The target is a bacterial TfoX N-terminal domain-containing protein, or possibly one domain of it: MSSDPGFLEYVLDQLAMGPELEHKRLFGEYGLWLDGRIVALVCDDQLLVKPTDAGRELLGGAPPEVPPYPEARGWLLVEDLDDGEALRRLLRGTAAALPVAKGRKTRR

The starting binder is a nanobody (VHH): QVQLVESGGALVQPGGSLRLSCAASGFTSSILRVRWYRQAPGKEREWVAGIQYASSYTSYEDSVKGRFTISRDDARNTVYLQMNSLKPEDTAVYYCAAKTREQLLYYNAEDYWGQGTQVTVSS

In silico complex, binder last:
Amino acid sequence: MSSDPGFLEYVLDQLAMGPELEHKRLFGEYGLWLDGRIVALVCDDQLLVKPTDAGRELLGGAPPEVPPYPEARGWLLVEDLDDGEALRRLLRGTAAALPVAKGRKTRR
Amino acid sequence: QVQLVESGGALVQPGGSLRLSCAASGFTSSILRVRWYRQAPGKEREWVAGIQYASSYTSYEDSVKGRFTISRDDARNTVYLQMNSLKPEDTAVYYCAAKTREQLLYYNAEDYWGQGTQVTVSS
Repeated sequence: MSSDPGFLEYVLDQLAMGPELEHKRLFGEYGLWLDGRIVALVCDDQLLVKPTDAGRELLGGAPPEVPPYPEARGWLLVEDLDDGEALRRLLRGTAAALPVAKGRKTRR
Repeated sequence: QVQLVESGGALVQPGGSLRLSCAASGFTSSILRVRWYRQAPGKEREWVAGIQYASSYTSYEDSVKGRFTISRDDARNTVYLQMNSLKPEDTAVYYCAAKTREQLLYYNAEDYWGQGTQVTVSS
């Protein structure tokens, strides 16, 4: 099993979002959550952002889309990891564009 | 398509240095990253170092950190592996491999592989 904790650390350092961005290991890869919503996966030294139209616009309209697993839909490949502000805008824009998660009991 | 050709493998004494080259041709603008791997006789192929094309990220397997340096020359479409302070346990066939935008398979698959170049570290 290959290890990529150094790549995860690099991505987290570039994002510099502290505890606002949560990360958790998922079957040898990592998931990134913002406001309780999964916004990205870190797979094989690649940052893959959950597909939304807002994310596509922020990445210039037509980023490559890559399945993170066999049989998965394509996620947005982020190639430039050295612009932390652009990365933060992308993840925040993605979270804002995702449906609000609703449990069986919504209090509001 | 992308083709990769390694070169620079040789027989060297312990403590010596070598520079390996991975020359890319074909649709090289599609390359996202290049990694070096090695396989010693009777052992599984293992990752050695990696370089991203659109970021500053480089990475190394623990046993080669401080001794090996990966770099690239975009004008020549070539990735280098500078190997210093070589040890007998570095003896292996070294391969370069690339992941590209057009052949994105699984997250753990390399899209193209070179043929390999032999490095032998022996007195």

Residues are numbered sequentially along each chain, without an antibody numbering scheme. The site on the target combines acidic loop residues (Asp44, Asp45, Glu79 and Asp82), a proline-rich loop from Pro64 to Pro70, the strand residue Gln46 and a helix bearing Gly6, Phe7 and Tyr10.

The nanobody meets this surface with all three of its binding loops, or CDRs. CDR1 lies against target Asp44, Asp45, Leu77 and Glu79, CDR2 reaches the helix and target Asp82, and CDR3 covers the proline-rich loop. Each mutant is made from the best binder so far, called the reference, and compared with it. All structures and outcomes here are model predictions, and none has been tested by experiment.

## Mutant 1

What happens when the binder's CDR3 carries the mutation lysine 99 to tyrosine?

Result: A large predicted loss. In the reference, Lys99 rests against target Gln46, whereas the mutant has no reliable placement on the target. A flexible, positive side chain probably suits this spot near target Asp44 better than a rigid, neutral ring.

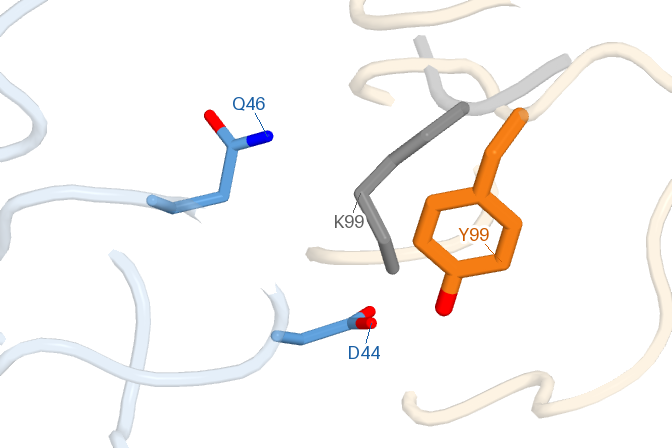
Lysine 99 to tyrosine, with the old side chain in gray, the new one in orange and target Asp44 and Gln46 in blue. These views use one predicted model apiece and draw its polar contacts as dashes; only those that persist from model to model count as bonds in the text.

## Mutant 2

How does the binder respond to changing leucine 104 to valine in CDR3?

Result: Predicted binding is essentially unchanged, and the reference keeps leucine. Both side chains touch target Val66, so the shorter hydrophobic group seems sufficient. Elsewhere, binder Ser56 gains a backbone hydrogen bond to target Tyr10, and binder Tyr107 exchanges its contacts with target Cys43, Asp44 and Pro68 for contact with Pro70.

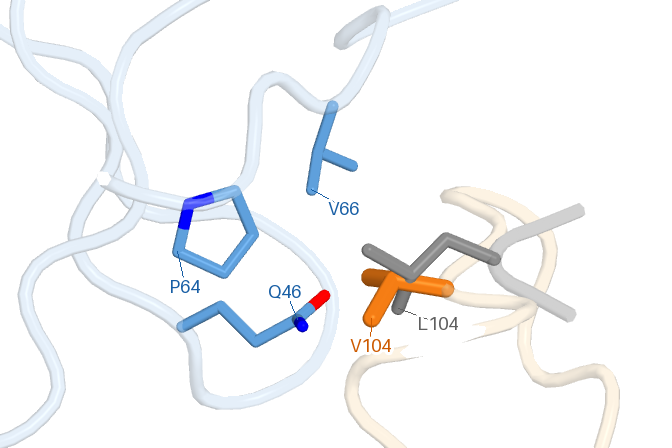
Leucine 104 to valine, with target Gln46, Pro64 and Val66.

## Mutant 3

What is the effect of mutating tyrosine 106 to serine, also in CDR3?

Result: The modelled interface deteriorates. Binder Tyr106 lies against target Pro70, and with serine the binding arrangement becomes uncertain. Aromatic rings often stack well on proline, and serine is probably too small to offer a similar surface.

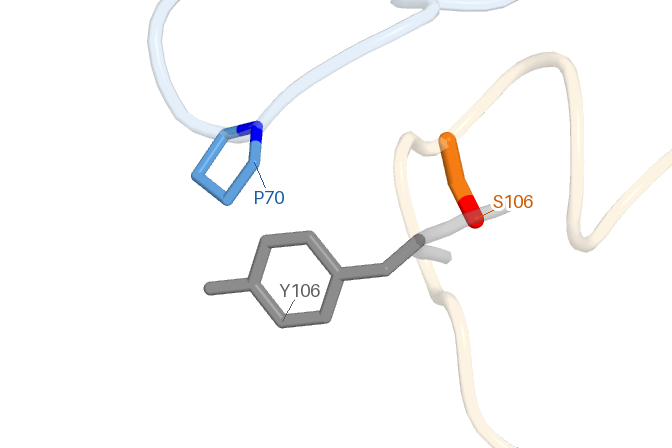
Tyrosine 106 to serine, overlaid on the reference pose beside target Pro70.

## Mutant 4

How do two CDR3 mutations, leucine 104 to histidine and alanine 109 to histidine, fare together?

Result: The pair is predicted to diminish binding sharply. In the reference, Leu104 contacts target Val66 and Ala109 only grazes target Asp44. The mutant cannot be positioned with confidence. A polar ring may fit poorly at 104 or crowd the loop at 109, but the two effects cannot be separated.

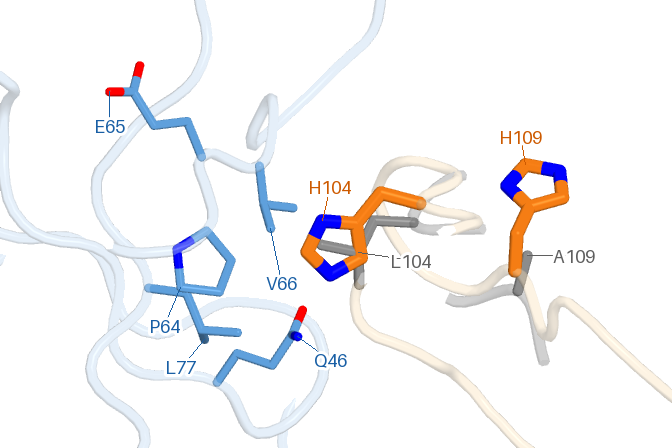
Leucine 104 to histidine and alanine 109 to histidine, with target Gln46, Pro64, Glu65, Val66 and Leu77.

## Mutant 5

In CDR1, what follows from changing leucine 32 to lysine?

Result: The modelled interface deteriorates severely. Binder Leu32 sits against target Leu77 and Glu79, and no dependable complex emerges with lysine. Although a positive charge near a glutamate looks attractive, this position appears to need nonpolar packing more.

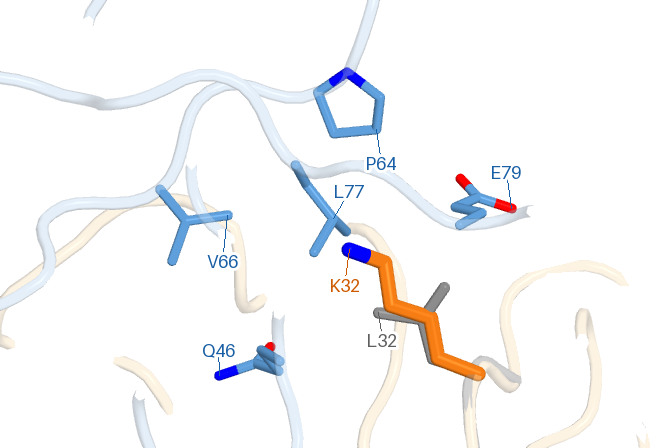
Leucine 32 to lysine, overlaid on the reference pose with target Gln46, Pro64, Val66, Leu77 and Glu79.

## Mutant 6

What does the CDR1 mutation arginine 33 to tyrosine do?

Result: It brings a large predicted loss. Binder Arg33 forms a salt bridge with target Asp44 and a hydrogen bond to that residue's backbone. With tyrosine, the nanobody's placement is unresolved. The neutral ring cannot form a salt bridge, which suggests that charge pairing here helps anchor the binder.

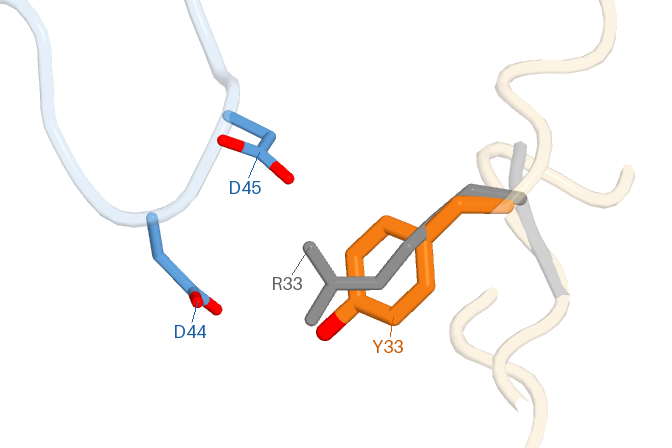
Arginine 33 to tyrosine, overlaid on the reference pose with target Asp44 and Asp45.

## Mutant 7

How does the design fare on mutating threonine 58 to isoleucine in CDR2?

Result: A predicted gain, and this mutant becomes the reference. Neither side chain makes lasting contact with the target, so the contacts do not explain the result. An indirect effect is possible, since the neighboring binder residue Tyr57 lies against the target helix. Ile58 is carried forward.

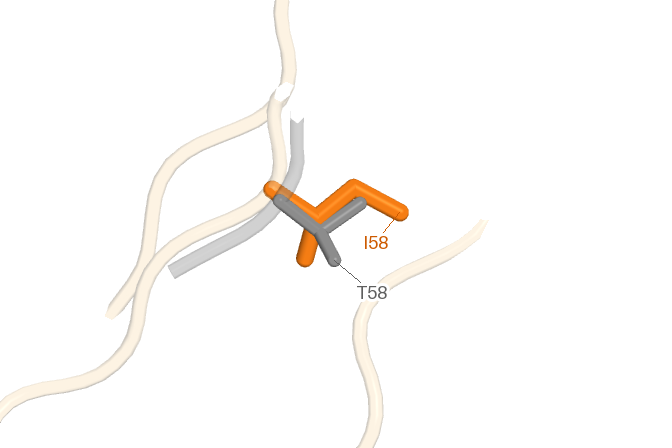
Threonine 58 to isoleucine, with no target residue near enough to be drawn.

## Mutant 8

What comes of combining arginine 35 to serine in CDR1 with serine 59 to aspartate in CDR2?

Result: The combination is predicted to diminish binding greatly. In the reference, Arg35 forms salt bridges with target Asp44 and Asp45, while Ser59 just brushes target Asp4. The mutant has no well-defined binding mode. Removing a positive charge and adding a negative one could each be costly against this acidic surface, and neither is tested alone.

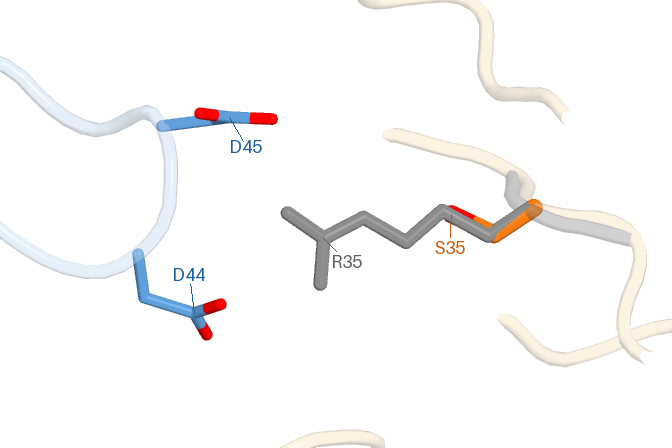
Arginine 35 to serine, overlaid on the reference pose with target Asp44 and Asp45.

## Mutant 9

What is the outcome of changing alanine 54 to leucine in CDR2?

Result: A large predicted loss. Leucine touches target Glu79 just as alanine does, so the contacts offer no clear cause. One possibility is that a branched, hydrophobic side chain is poorly accommodated beside the target's acidic Glu79 and Asp80.

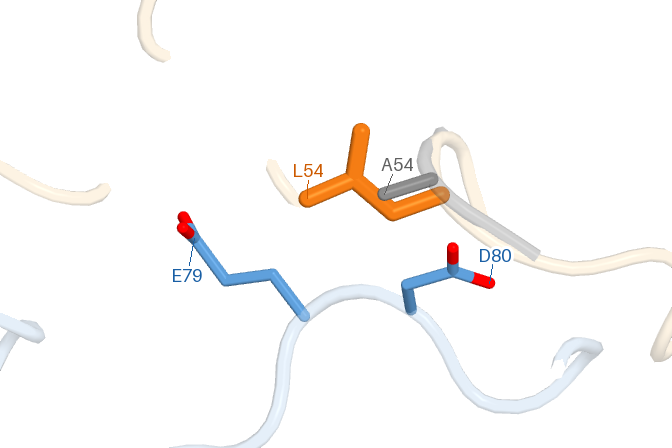
Alanine 54 to leucine, with target Glu79 and Asp80.

## Mutant 10

At the same position, how does alanine 54 to serine compare with the reference?

Result: The modelled interface deteriorates, though less than with leucine. Binder Ser54 keeps the contact with target Glu79 and adds a hydrogen bond to its backbone. That bond may not repay the cost of stripping water from the polar groups involved. The reference retains alanine.

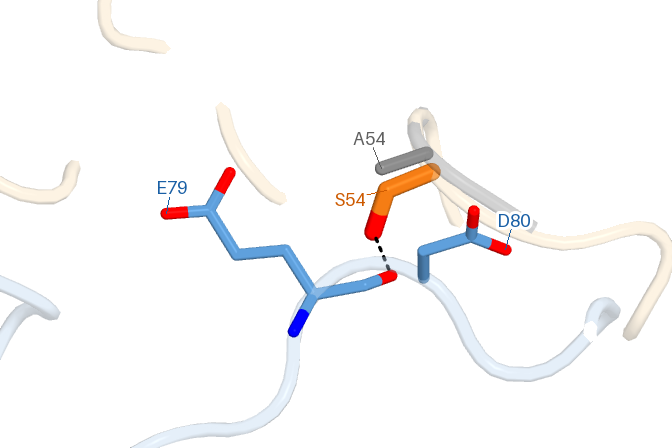
Alanine 54 to serine, with target Glu79 and Asp80.

## Mutant 11

Back in CDR1, what happens on mutating leucine 32 to phenylalanine?

Result: The mutation is predicted to boost binding, and Phe32 joins Ile58 in the reference. Just before this change, binder Leu32 contacts only target Glu79, whereas the ring lies against target Gln46 and Leu77. Given the loss with lysine, a broad nonpolar side chain seems to suit this patch. In CDR3, Leu105 gains contact with target Pro64, while Tyr106 parts from target Pro70, so that particular contact appears dispensable here.

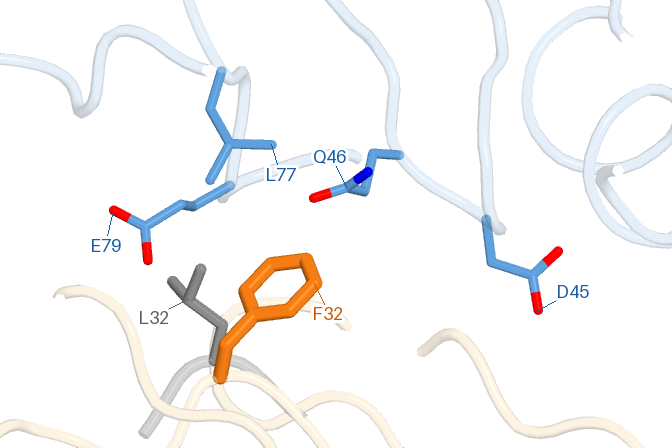
Leucine 32 to phenylalanine, with target Asp45, Gln46, Leu77 and Glu79.

## Mutant 12

What is the joint effect of arginine 35 to lysine in CDR1 and leucine 104 to asparagine in CDR3?

Result: The modelled interface deteriorates sharply. Binder Lys35 pairs with target Asp4 and Asp45, where arginine pairs with Asp44 and Asp45. Binder Asn104 hydrogen-bonds to target Gln46 in place of leucine's contact with Val66. In addition, binder Arg33 loses its hydrogen bond to the target Asp44 backbone, and binder Arg101 leaves target Pro64. Either mutation could be responsible, but conserving the charge and forming a new hydrogen bond do not preserve this interface.

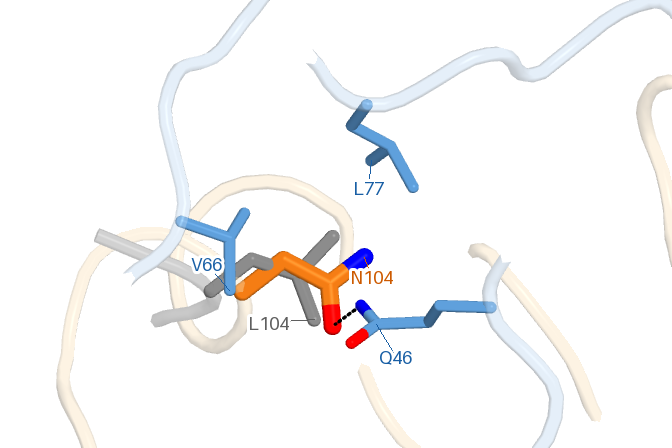
Leucine 104 to asparagine, with target Gln46, Val66 and Leu77.

## Mutant 13

How does the single CDR3 mutation leucine 104 to tyrosine turn out?

Result: The predicted loss is large. Binder Leu104 rests on target Val66, but the tyrosine mutant finds no convincing fit to the target. Since valine is tolerated and both double mutants with a polar residue here lose ground, the position seems to prefer a compact aliphatic side chain.

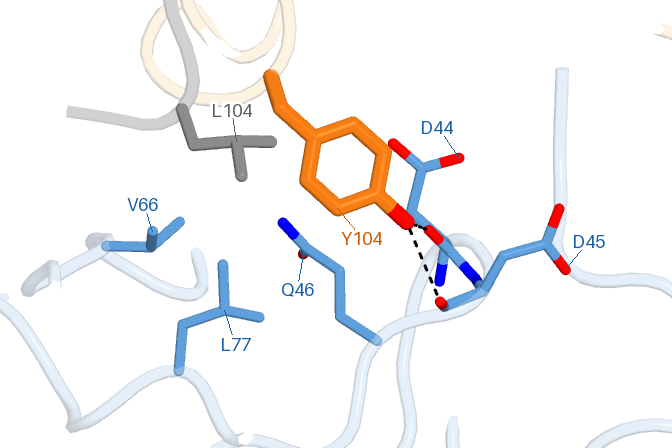
Leucine 104 to tyrosine, with target Asp44, Asp45, Gln46, Val66 and Leu77.

## Mutant 14

What happens when alanine 54 to lysine in CDR2 accompanies leucine 105 to lysine in CDR3?

Result: The modelled interface improves, and both lysines enter the reference. Binder Lys54 touches target Glu79, as alanine does, without an evident salt bridge. Binder Lys105 gives up leucine's contact with target Pro64 and only skims Glu65 and Pro67. These contacts do not account for the gain. Added positive charge may complement the acidic target, which would fit the failure of neutral leucine and serine to help at 54, but neither lysine can be credited alone.

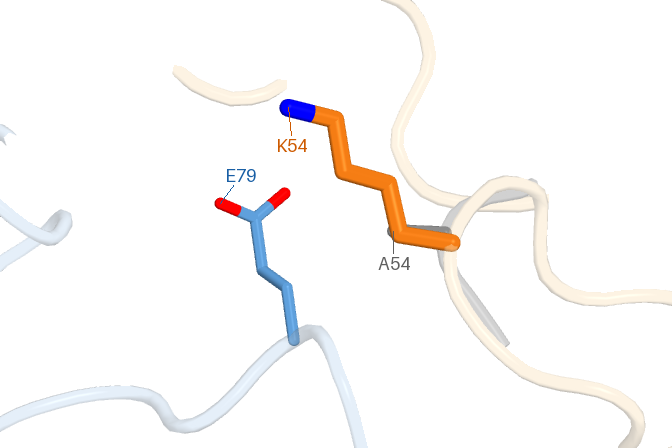
Alanine 54 to lysine, with target Glu79.

## Mutant 15

Within CDR2, how do glutamine 52 to arginine and tyrosine 53 to phenylalanine perform together?

Result: A predicted loss. Binder Gln52 hydrogen-bonds to the backbone of target Asp45, and arginine keeps that bond while also reaching the backbones of target Val78 and Glu79. Binder position 53 has no persistent target contact in either form. The new bonds may be outweighed by losses elsewhere: binder Phe32 and Tyr107 lose the contacts they make in the reference with target Glu79 and Pro67, respectively, and binder Arg33 loses its bond to the target Asp44 backbone.

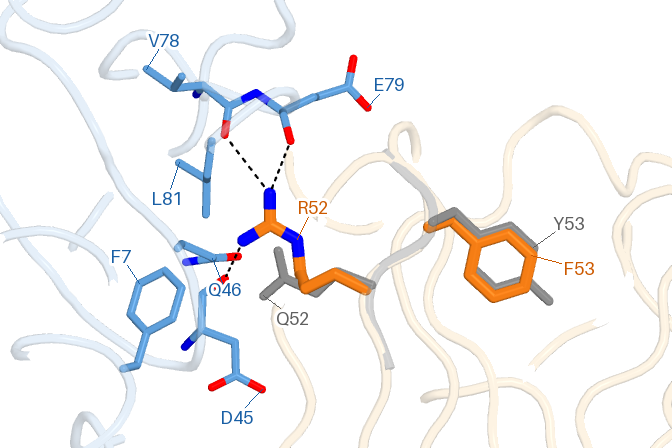
Glutamine 52 to arginine and tyrosine 53 to phenylalanine, with target Phe7, Asp45, Gln46, Val78, Glu79 and Leu81.

## Mutant 16

What does glutamine 52 to arginine do on its own?

Result: It is predicted to diminish binding. Binder Arg52 retains the bond to the target Asp45 backbone and leans on target Phe7, while binder Ser55 gains a hydrogen bond to target Asp82. However, binder Arg33 again loses its bond to the target Asp44 backbone, and binder Tyr107 leaves target Pro67. The longer side chain probably disturbs its neighbors, even with position 53 unchanged.

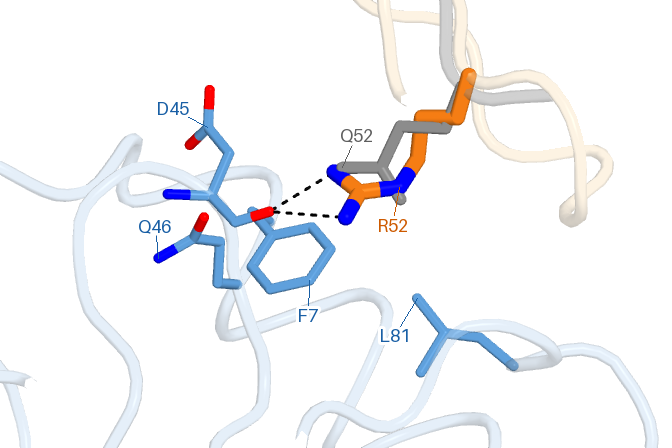
Glutamine 52 to arginine, with target Phe7, Asp45, Gln46 and Leu81.

## Mutant 17

What follows when glutamine 52 to arginine is paired with alanine 109 to glycine in CDR3?

Result: The modelled interface deteriorates. Binder Arg52 again adds contact with target Phe7 to its bond with the Asp45 backbone, and binder Ser55 bonds to target Asp82. Neither alanine nor glycine at 109 engages the target consistently. The bond from binder Arg33 to the target Asp44 backbone disappears, as in every Arg52 mutant, making it a plausible common cause.

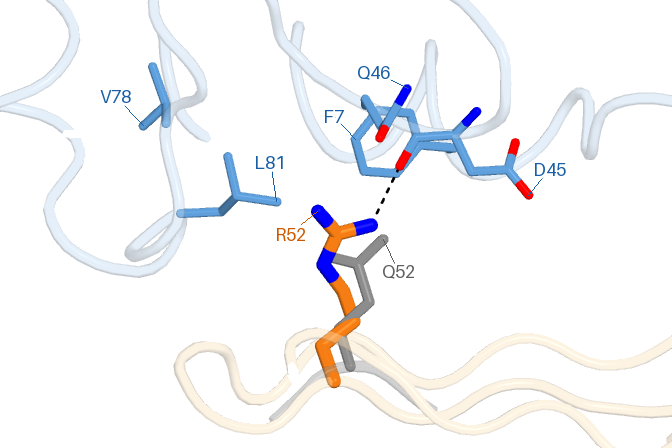
Glutamine 52 to arginine, with target Phe7, Asp45, Gln46, Val78 and Leu81.

## What the target wants

The best design overall is mutant 14, a large predicted gain over the start with a confidently modelled interface. It carries leucine 32 to phenylalanine, alanine 54 to lysine, threonine 58 to isoleucine and leucine 105 to lysine.

Its sequence is: QVQLVESGGALVQPGGSLRLSCAASGFTSSIFRVRWYRQAPGKEREWVAGIQYKSSYISYEDSVKGRFTISRDDARNTVYLQMNSLKPEDTAVYYCAAKTREQLKYYNAEDYWGQGTQVTVSS

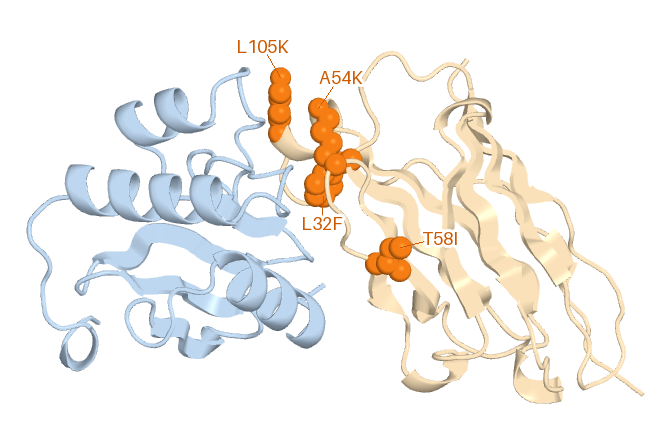
The final complex, with the target in pale blue, the binder in pale orange and the side chains that differ from the start as orange spheres.

The predictions favor well-placed positive charge. Binder Arg33 and Arg35 pair with the target's Asp44 and Asp45 patch, and binder Arg101 pairs with target Glu79. Lysines at 54 and 105 are favored together, but at 52 glutamine is preferred to arginine for bonding to the target Asp45 backbone.

Around these charges, the favored design uses aromatic packing: binder Phe32 on target Gln46, Leu77 and Glu79, binder Tyr57 on the helix, and binder Tyr107 on target Pro67 through Pro70. Binder Ser55 and Ser56 meet target Leu81 and Asp82. Positions 55 to 57, 101 and 107 are never varied, so their roles rest on modelled contacts alone. The predictions also favor binder Ile58, Lys99, Tyr106 and leucine or valine at 104, although none is among the final design's main contacts.

In the binder, the predictions argue against lysine at 32, tyrosine at 33, 99 or 104, serine at 106, and leucine or serine at 54. Replacing Arg35 looks risky too, though it is tried only alongside other mutations. More generally, they favor preserving the network around target Asp44 over adding hydrogen bonds elsewhere.